# Designing a minibinder against a Lysinibacillus phage head morphogenesis domain-containing protein

Target sequence: MEEQASKTAWLTKVWMSSLDTRVRKSHRKLDGQKADKDGYFHYGKWKSKAPRLWDVASMDIQCRCHTIYMVNGKLPEYRRGIDYMDDTYQKKLAARIDAYMSDLGLTYKQAFNKAYKEVKPPSVTIPFISYEEWRNQFSGKG

Starting binder, 65 residues: QRSEREIERELEDLFEDFMREWEAEDDDDDDEDDDEAMIIAFMAFLEKNRERYPEVYELIMRMFA

In silico complex, binder last:
């Protein structure tokens, strides 16, 4: 109340990568970057005010990243991430892989790559962690 | 009751079987930036073999709990 009346709300634009395994490496590193005072994100010599506005094909094509705003320096307590460890998802994925190996004669890797694009994993709400932290849990560092 | 070392050996055997299947792929497949996809593929491989290696399955699931 009194404290809020004495402070102007400050909005800081922050890069948010999708928490999925297909985000390109450059954008994984952008996760959590605060825009500068002119509203730009930076990657090497390139800058952009938003996802898909780099004017560099390797940065823009099929980008699924987004922005959020910090209010007075605070991030949200939660974000959405894809749950690849969901039991139902894993069972569906395994079954689809088996079907492709059996019915189409595909190798395991070929069948996985096809099934992985088709079987949709669920999203879940998780405590706010960086993309890198989310990936590290995934690689068994947990 | 099986020892943790025995279960870890079975995990290694299962992973070697997976890698044999995974690396048998011809080079015409583009595997750009797929380390996490490989982990997901291993988890599906583990699900396929759950009945054969139930303690390995349980060990891995505890790591992700």
């Amino acid at each position: 109340m009194e404290e809020q009346a004495s402070k102007t709300a400050w909005l800081t634009k922050v890069w948010m990568s999708s928490l999925d395994t297909r985000v390109r490496k450059s954008h994984r590193k952008l996760d959590g970057q605060k825009a500068d005072k002119d509203g730009y994100f930076h990657y090497g010599k390139w800058k952009s005010k938003a996802p898909r506005l780099w004017d560099v094909a390797s940065m823009d094509i099929q980008c699924r990243c987004h922005t959020i705003y910090m209010v007075n320096g605070k991030l949200p307590e939660y974000r959405r991430g894809i749950d690849y460890m969901d039991d139902t998802y894993q069972k569906k994925l395994a079954a689809r892989i088996d079907a492709y190996m059996s019915d189409l004669g595909l190798t395991y890797k070929q069948a996985f790559n096809k099934a992985y694009k088709e079987v949709k994993p669920p999203s879940v709400t998780i405590p706010f962690i960086s993309y890198e932290e989310w990936r590290n849990q995934f690689s068994g560092k947990g | 009751q099986r020892s943790e070392r025995e279960i870890e050996r079975e995990l290694e055997d299962l992973f070697e079987d997976f890698m044999r299947e995974w690396e048998a792929e011809d080079d015409d497949d583009d595997d750009e930036d797929d380390d996490e996809a490989m982990i997901i593929a291993f988890m599906a491989f583990l699900e396929k073999n759950r009945e054969r290696y139930p303690e390995v399955y349980e060990l891995i699931m505890r790591m992700f709990a």

The target site is mostly helical, with aromatic Tyr108, Phe112, Tyr116 and Phe138 and charged Asp87, Asp98, Lys109 and Arg135. A loop adds Tyr84 and Met85. The binder meets it mainly through helix 2, helped by helices 1 and 3 and the acidic loop after helix 1. All structures and outcomes here are computed estimates, not measurements.

## I40Y/A41Y/K48H

Q: In binder helix 2, Ile40 touches target Tyr84, Phe112, Tyr116 and Phe138, Ala41 meets Tyr108 and Phe112, and Lys48 pairs with Asp98. Is predicted binding increased, decreased or unchanged by I40Y/A41Y/K48H?

A: Greatly decreased. No reliable pose emerges, perhaps because the tyrosines crowd the aromatic surface. The starting binder remains the working design.

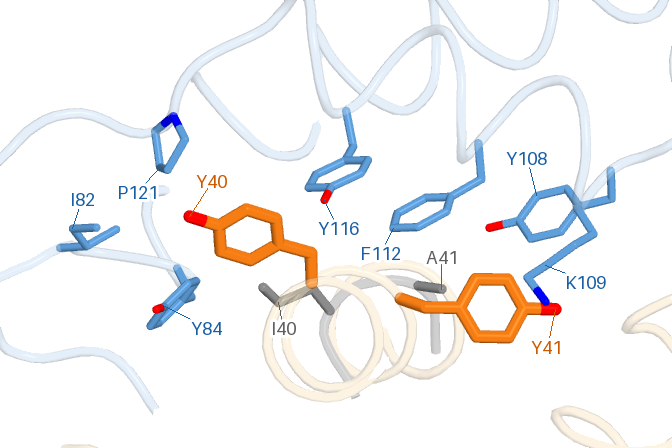
I40Y/A41Y near target Tyr84, Tyr108 and Phe112, with old side chains gray, new ones orange and target residues blue. The close-ups each come from a single predicted structure, whose polar contacts are dashed; the text counts only contacts that most of the models share.

## E25K/D29Q/A41M

Q: Binder loop residue Glu25 touches target Lys109 and Gln110, Asp29 grazes Lys109 and Asn113, and Ala41 rests on Phe112. Does E25K/D29Q/A41M leave predicted affinity intact?

A: No, it drops sharply, and the pose is uncertain. Methionine may be too large, and lysine may repel target Lys109.

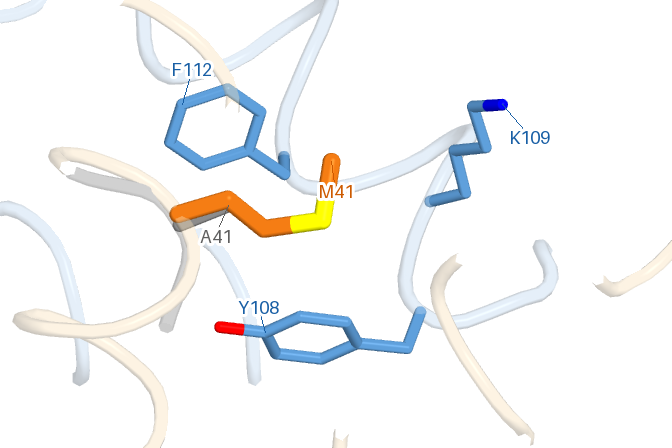
A41M beside target Tyr108, Lys109 and Phe112.

## I40Q/Y57F/F64D

Q: Binder Ile40 sits among the target's aromatics, while in helix 3 Tyr57 hydrogen-bonds to target Asp87 and Phe64 touches Met85. Would I40Q/Y57F/F64D be expected to raise or lower binding?

A: Lower it, most likely. The variant cannot be placed reliably, plausibly because polar groups suit those nonpolar contacts poorly.

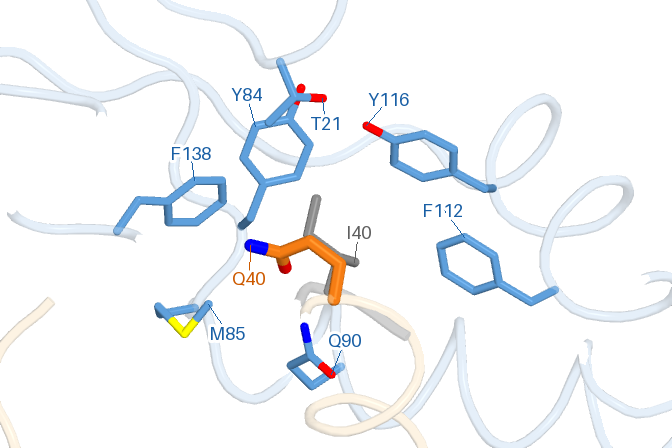
I40Q on the earlier pose, near target Tyr84, Phe112 and Tyr116.

## I40Y/M43K/F64W

Q: Binder Met43 and Phe64 both touch target Met85, beside the aromatics holding binder Ile40. Estimate whether I40Y/M43K/F64W improves, impairs or maintains binding.

A: It likely impairs predicted binding severely, leaving no dependable pose. Added bulk or a charge beside target Met85 could be responsible.

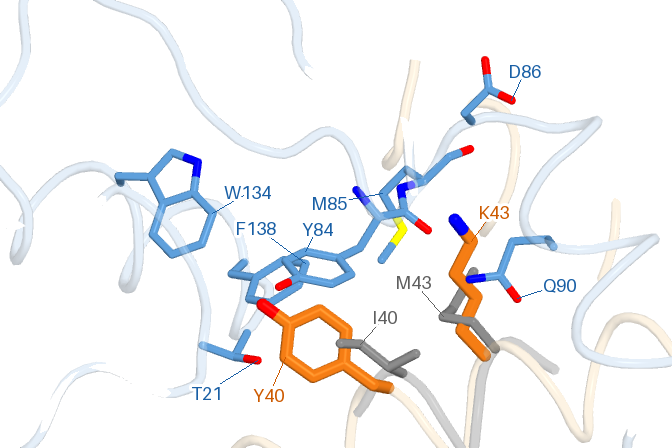
I40Y/M43K on the earlier pose, near target Tyr84, Met85 and Phe138.

## K48M

Q: Binder Lys48, in helix 2, touches target Tyr108 and forms a salt bridge with Asp98. Is the K48M variant predicted to bind less or more avidly than the working design?

A: More avidly. Met48 lies against target Ala94, Ile97, Asp98 and Tyr108, suggesting that nonpolar packing is worth more here than the salt bridge. K48M is carried forward.

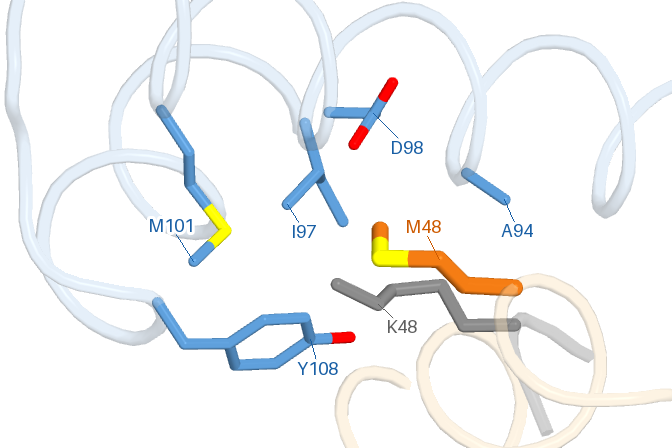
K48M among target Ala94, Ile97, Asp98 and Tyr108.

## E25Q/E36R/I40A

Q: Binder Glu25 hydrogen-bonds to target Thr107, Glu36 in helix 2 pairs with Arg135, and Ile40 contacts the aromatic cluster. Classify predicted binding after E25Q/E36R/I40A as increased, decreased or unchanged.

A: Greatly decreased. The pose shifts, Gln25 loses the hydrogen bond, and Arg36 lands near the like-charged target Arg79. Alanine probably also underfills the cluster.

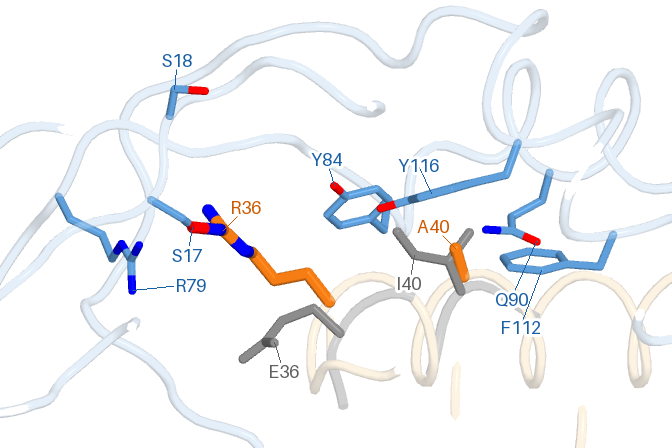
E36R/I40A near target Arg79, Tyr84 and Phe112, with the old binder laid onto the new pose.

## D35E/E36I/M63R

Q: Binder Asp35 has no lasting contact, Glu36 touches target Thr21, Arg135 and Phe138, and Met63 in helix 3 grazes Lys141. Does D35E/E36I/M63R leave predicted affinity intact?

A: No, it actually increases. Ile36 keeps the same neighbors without the salt bridge, while Glu35 and Arg63 only brush the target. Nonpolar packing may help, as may a new bridge from binder Glu32 to target Arg22. All three replacements are kept.

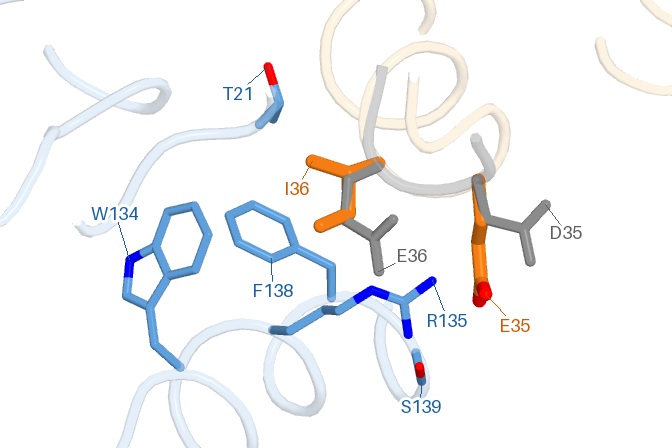
E36I/D35E near target Thr21, Arg135, Phe138 and Ser139.

## I36A/F45Y/M61R

Q: Binder Ile36 touches target Thr21, Arg135 and Phe138, Phe45 in helix 2 meets Tyr108, and Met61 in helix 3 grazes Met85. Would I36A/F45Y/M61R be expected to raise or lower binding?

A: Raise it, most likely. Arg61 hydrogen-bonds to the backbone of target Met85, and Tyr45 keeps the old contacts. The smaller Ala36 may let helix 2 settle, since binder Ala37 and Ile40 regain target Phe112 and Phe138, respectively. This becomes the working design.

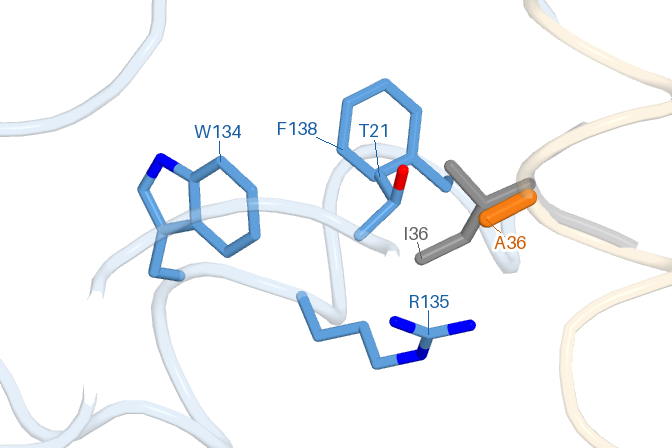
I36A beside target Thr21, Arg135 and Phe138.

## E32Y

Q: Binder loop residue Glu32 now touches target Lys25. Estimate whether E32Y improves, impairs or maintains binding.

A: It likely maintains predicted binding. Tyr32 meets target Arg22 and Tyr116 and hydrogen-bonds to Asn113, so the contacts do not explain the lack of gain. Glu32 stays.

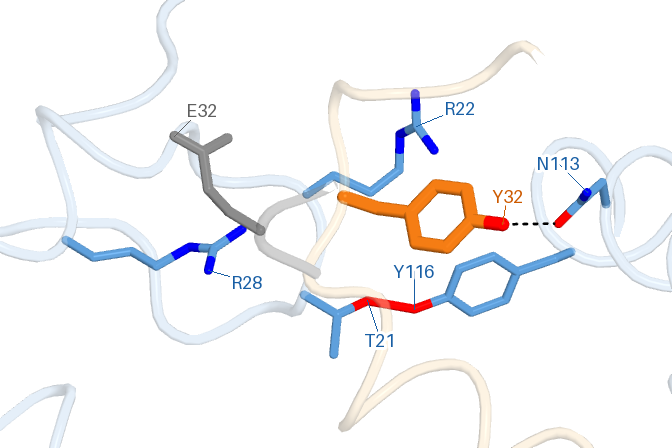
E32Y near target Arg22, Asn113 and Tyr116, with the old binder laid onto the new pose.

## E25V/E35D/R61W

Q: Binder Glu25 hydrogen-bonds to target Thr107 and Lys109, Glu35 touches Ser139, and Arg61 bonds to the Met85 backbone. Is the E25V/E35D/R61W variant predicted to bind less or more avidly?

A: Less avidly. Val25 still touches target Lys109 and Trp61 rests on Met85, but the hydrogen bonds vanish, which may explain the decline.

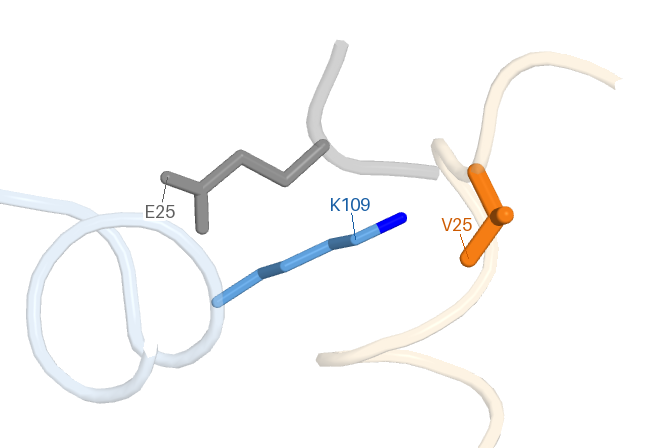
E25V beside target Lys109, with the old binder laid onto the new pose.

## E16R/D31P/E47R

Q: Binder Glu16 in helix 1 and Asp31 in the loop lack stable contacts, while Glu47 in helix 2 lies near target Asp87, Lys91 and Ala94. Classify predicted binding after E16R/D31P/E47R as increased, decreased or unchanged.

A: Increased. Arg47 forms a salt bridge with target Asp87, Pro31 touches Tyr116, and binder Asp30 engages target Lys109 and Asn113. Turning repulsion into attraction probably helps, and proline may steady the loop. All three are carried forward.

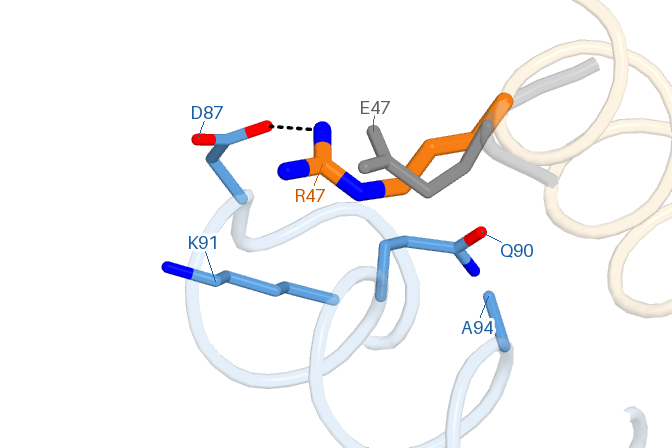
E47R near target Asp87, Gln90 and Lys91.

## W22Q/I40N/A44F

Q: Binder Trp22 in helix 1 covers target Tyr108, Lys109 and Phe112, Ile40 meets the aromatic cluster, and Ala44 touches Leu93. Does W22Q/I40N/A44F leave predicted affinity intact?

A: No, it falls steeply, with no trustworthy pose. The variant probably loses nonpolar anchors while forcing a ring into a tight space.

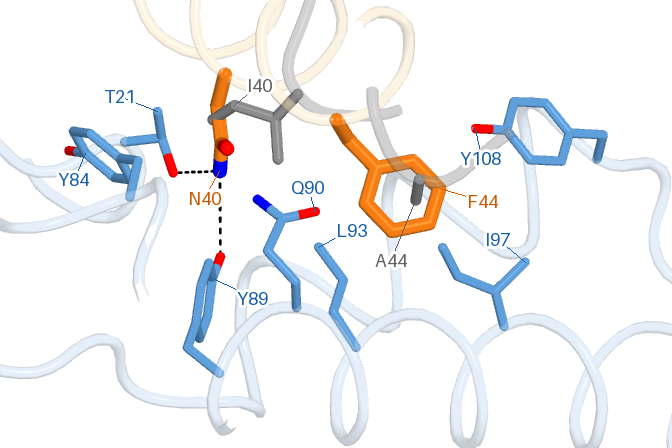
I40N/A44F near target Tyr84, Gln90 and Leu93.

## E25A/I39M/F64W

Q: Binder Glu25 bonds to target Thr107 and Lys109, Ile39 in helix 2 touches Phe138, and Phe64 touches Met85. Would E25A/I39M/F64W be expected to raise or lower binding?

A: Lower it greatly, most likely. Met39 additionally reaches target Lys141, and Trp64 reaches Gln137 and Phe138, but binder positions 22 and 25 lose their hydrogen bonds. That loss may outweigh the added packing.

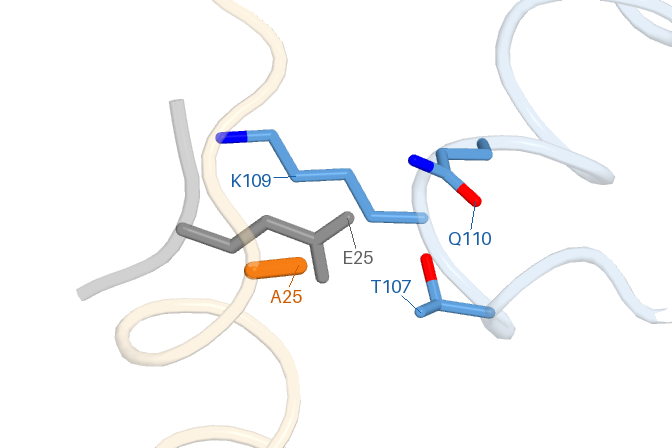
E25A beside target Thr107, Lys109 and Gln110.

## D27R/I39A/A44Q

Q: Binder loop residue Asp27 hydrogen-bonds to target Asn113, Ile39 touches Phe138, and Ala44 meets Gln90 and Leu93. Estimate whether D27R/I39A/A44Q improves, impairs or maintains binding.

A: It likely impairs predicted binding. Ala39 and Gln44 stay in contact, but Arg27 disengages and the loop loses bridges to target Lys109 and Lys117. Positive charge may push it away from these lysines.

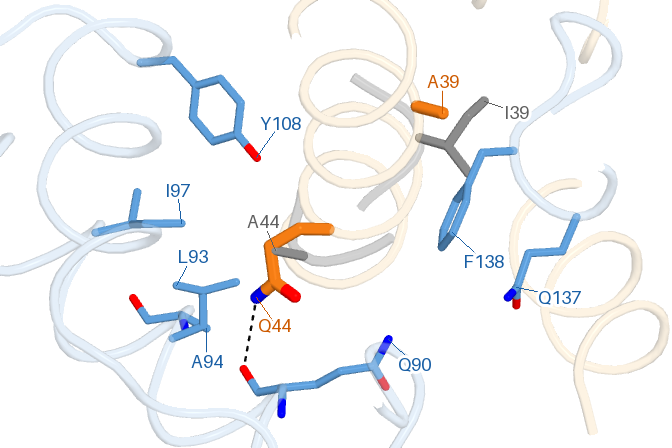
A44Q/I39A near target Gln90, Leu93 and Phe138.

## D29R/D33E/A41V

Q: Binder Asp29 pairs with target Lys117, Asp33 pairs with Arg28 and Arg135, and Ala41 meets Tyr108 and Phe112. Is the D29R/D33E/A41V variant predicted to bind less or more avidly?

A: Far less avidly. Arg29 finds no partner, Glu33 switches to target Arg22, and Val41 keeps the old contacts. Disrupted loop pairing is a plausible cause, though valine's bulk may contribute.

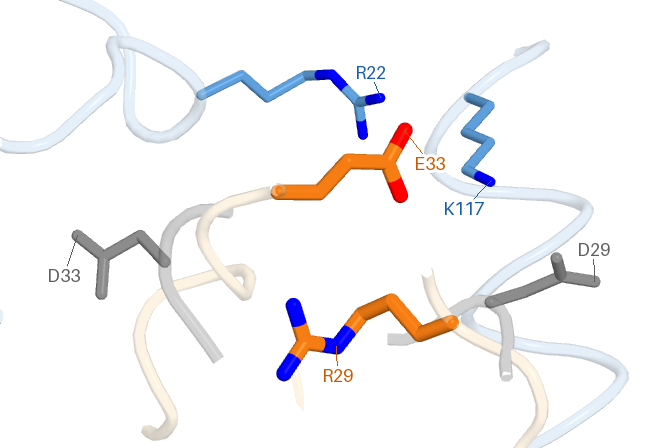
D33E/D29R near target Arg22 and Lys117, with the old binder laid onto the new pose.

## F18P/D29A/E32N

Q: Binder Phe18 in helix 1 rests on target Tyr108, Asp29 pairs with Lys117, and Glu32 now touches Arg24. Classify predicted binding after F18P/D29A/E32N as increased, decreased or unchanged.

A: Greatly decreased, and the pose is unresolved. Proline removes an aromatic ring and may distort the helix, while alanine cannot form the salt bridge.

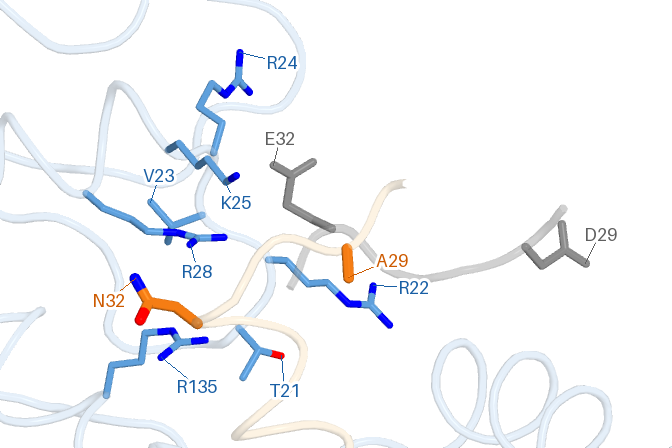
E32N/D29A on the earlier pose, near target Arg22, Arg24 and Lys25.

## The resulting design

The best design is the one reached with E16R/D31P/E47R. It carries E16R/D31P/D35E/E36A/F45Y/E47R/K48M/M61R/M63R overall and is predicted to bind far better than the start.

Final sequence: QRSEREIERELEDLFRDFMREWEAEDDDDDPEDDEAAMIIAFMAYLRMNRERYPEVYELIRRRFA

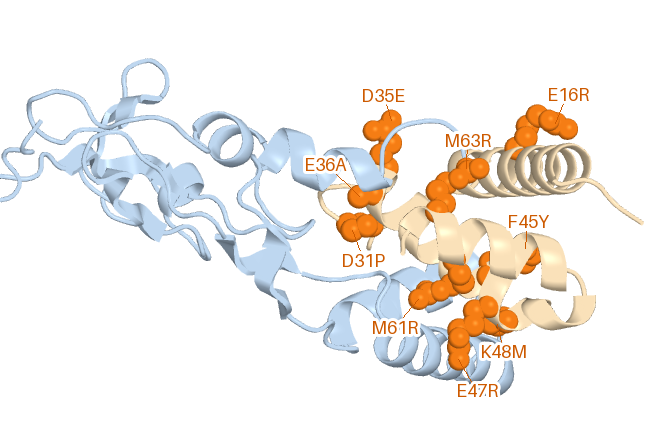
The final complex, with the target pale blue, the binder pale orange and changed side chains as orange spheres.

## What this target wants

The predictions favor a nonpolar core, with binder Ile40 in the target's aromatic cluster, Phe18, Trp22 and Tyr45 around target Tyr108, and small alanines at 36, 37, 41 and 44. Methionine at 48, against target Ala94 and Ile97, is the only gain traced to a single replacement.

Around that core, they favor complementary polar groups: binder Glu25 at target Thr107, loop aspartates facing the target's lysines and arginines, binder Arg47 opposite target Asp87, and binder Arg61 at the target's Met85 backbone.

They disfavor variants that replace Ile40 or Glu25, enlarge Ala41 or Ala44, add positive charge to the acidic loop, or put proline at 18. These changes all come in combinations, so their individual costs remain inferences.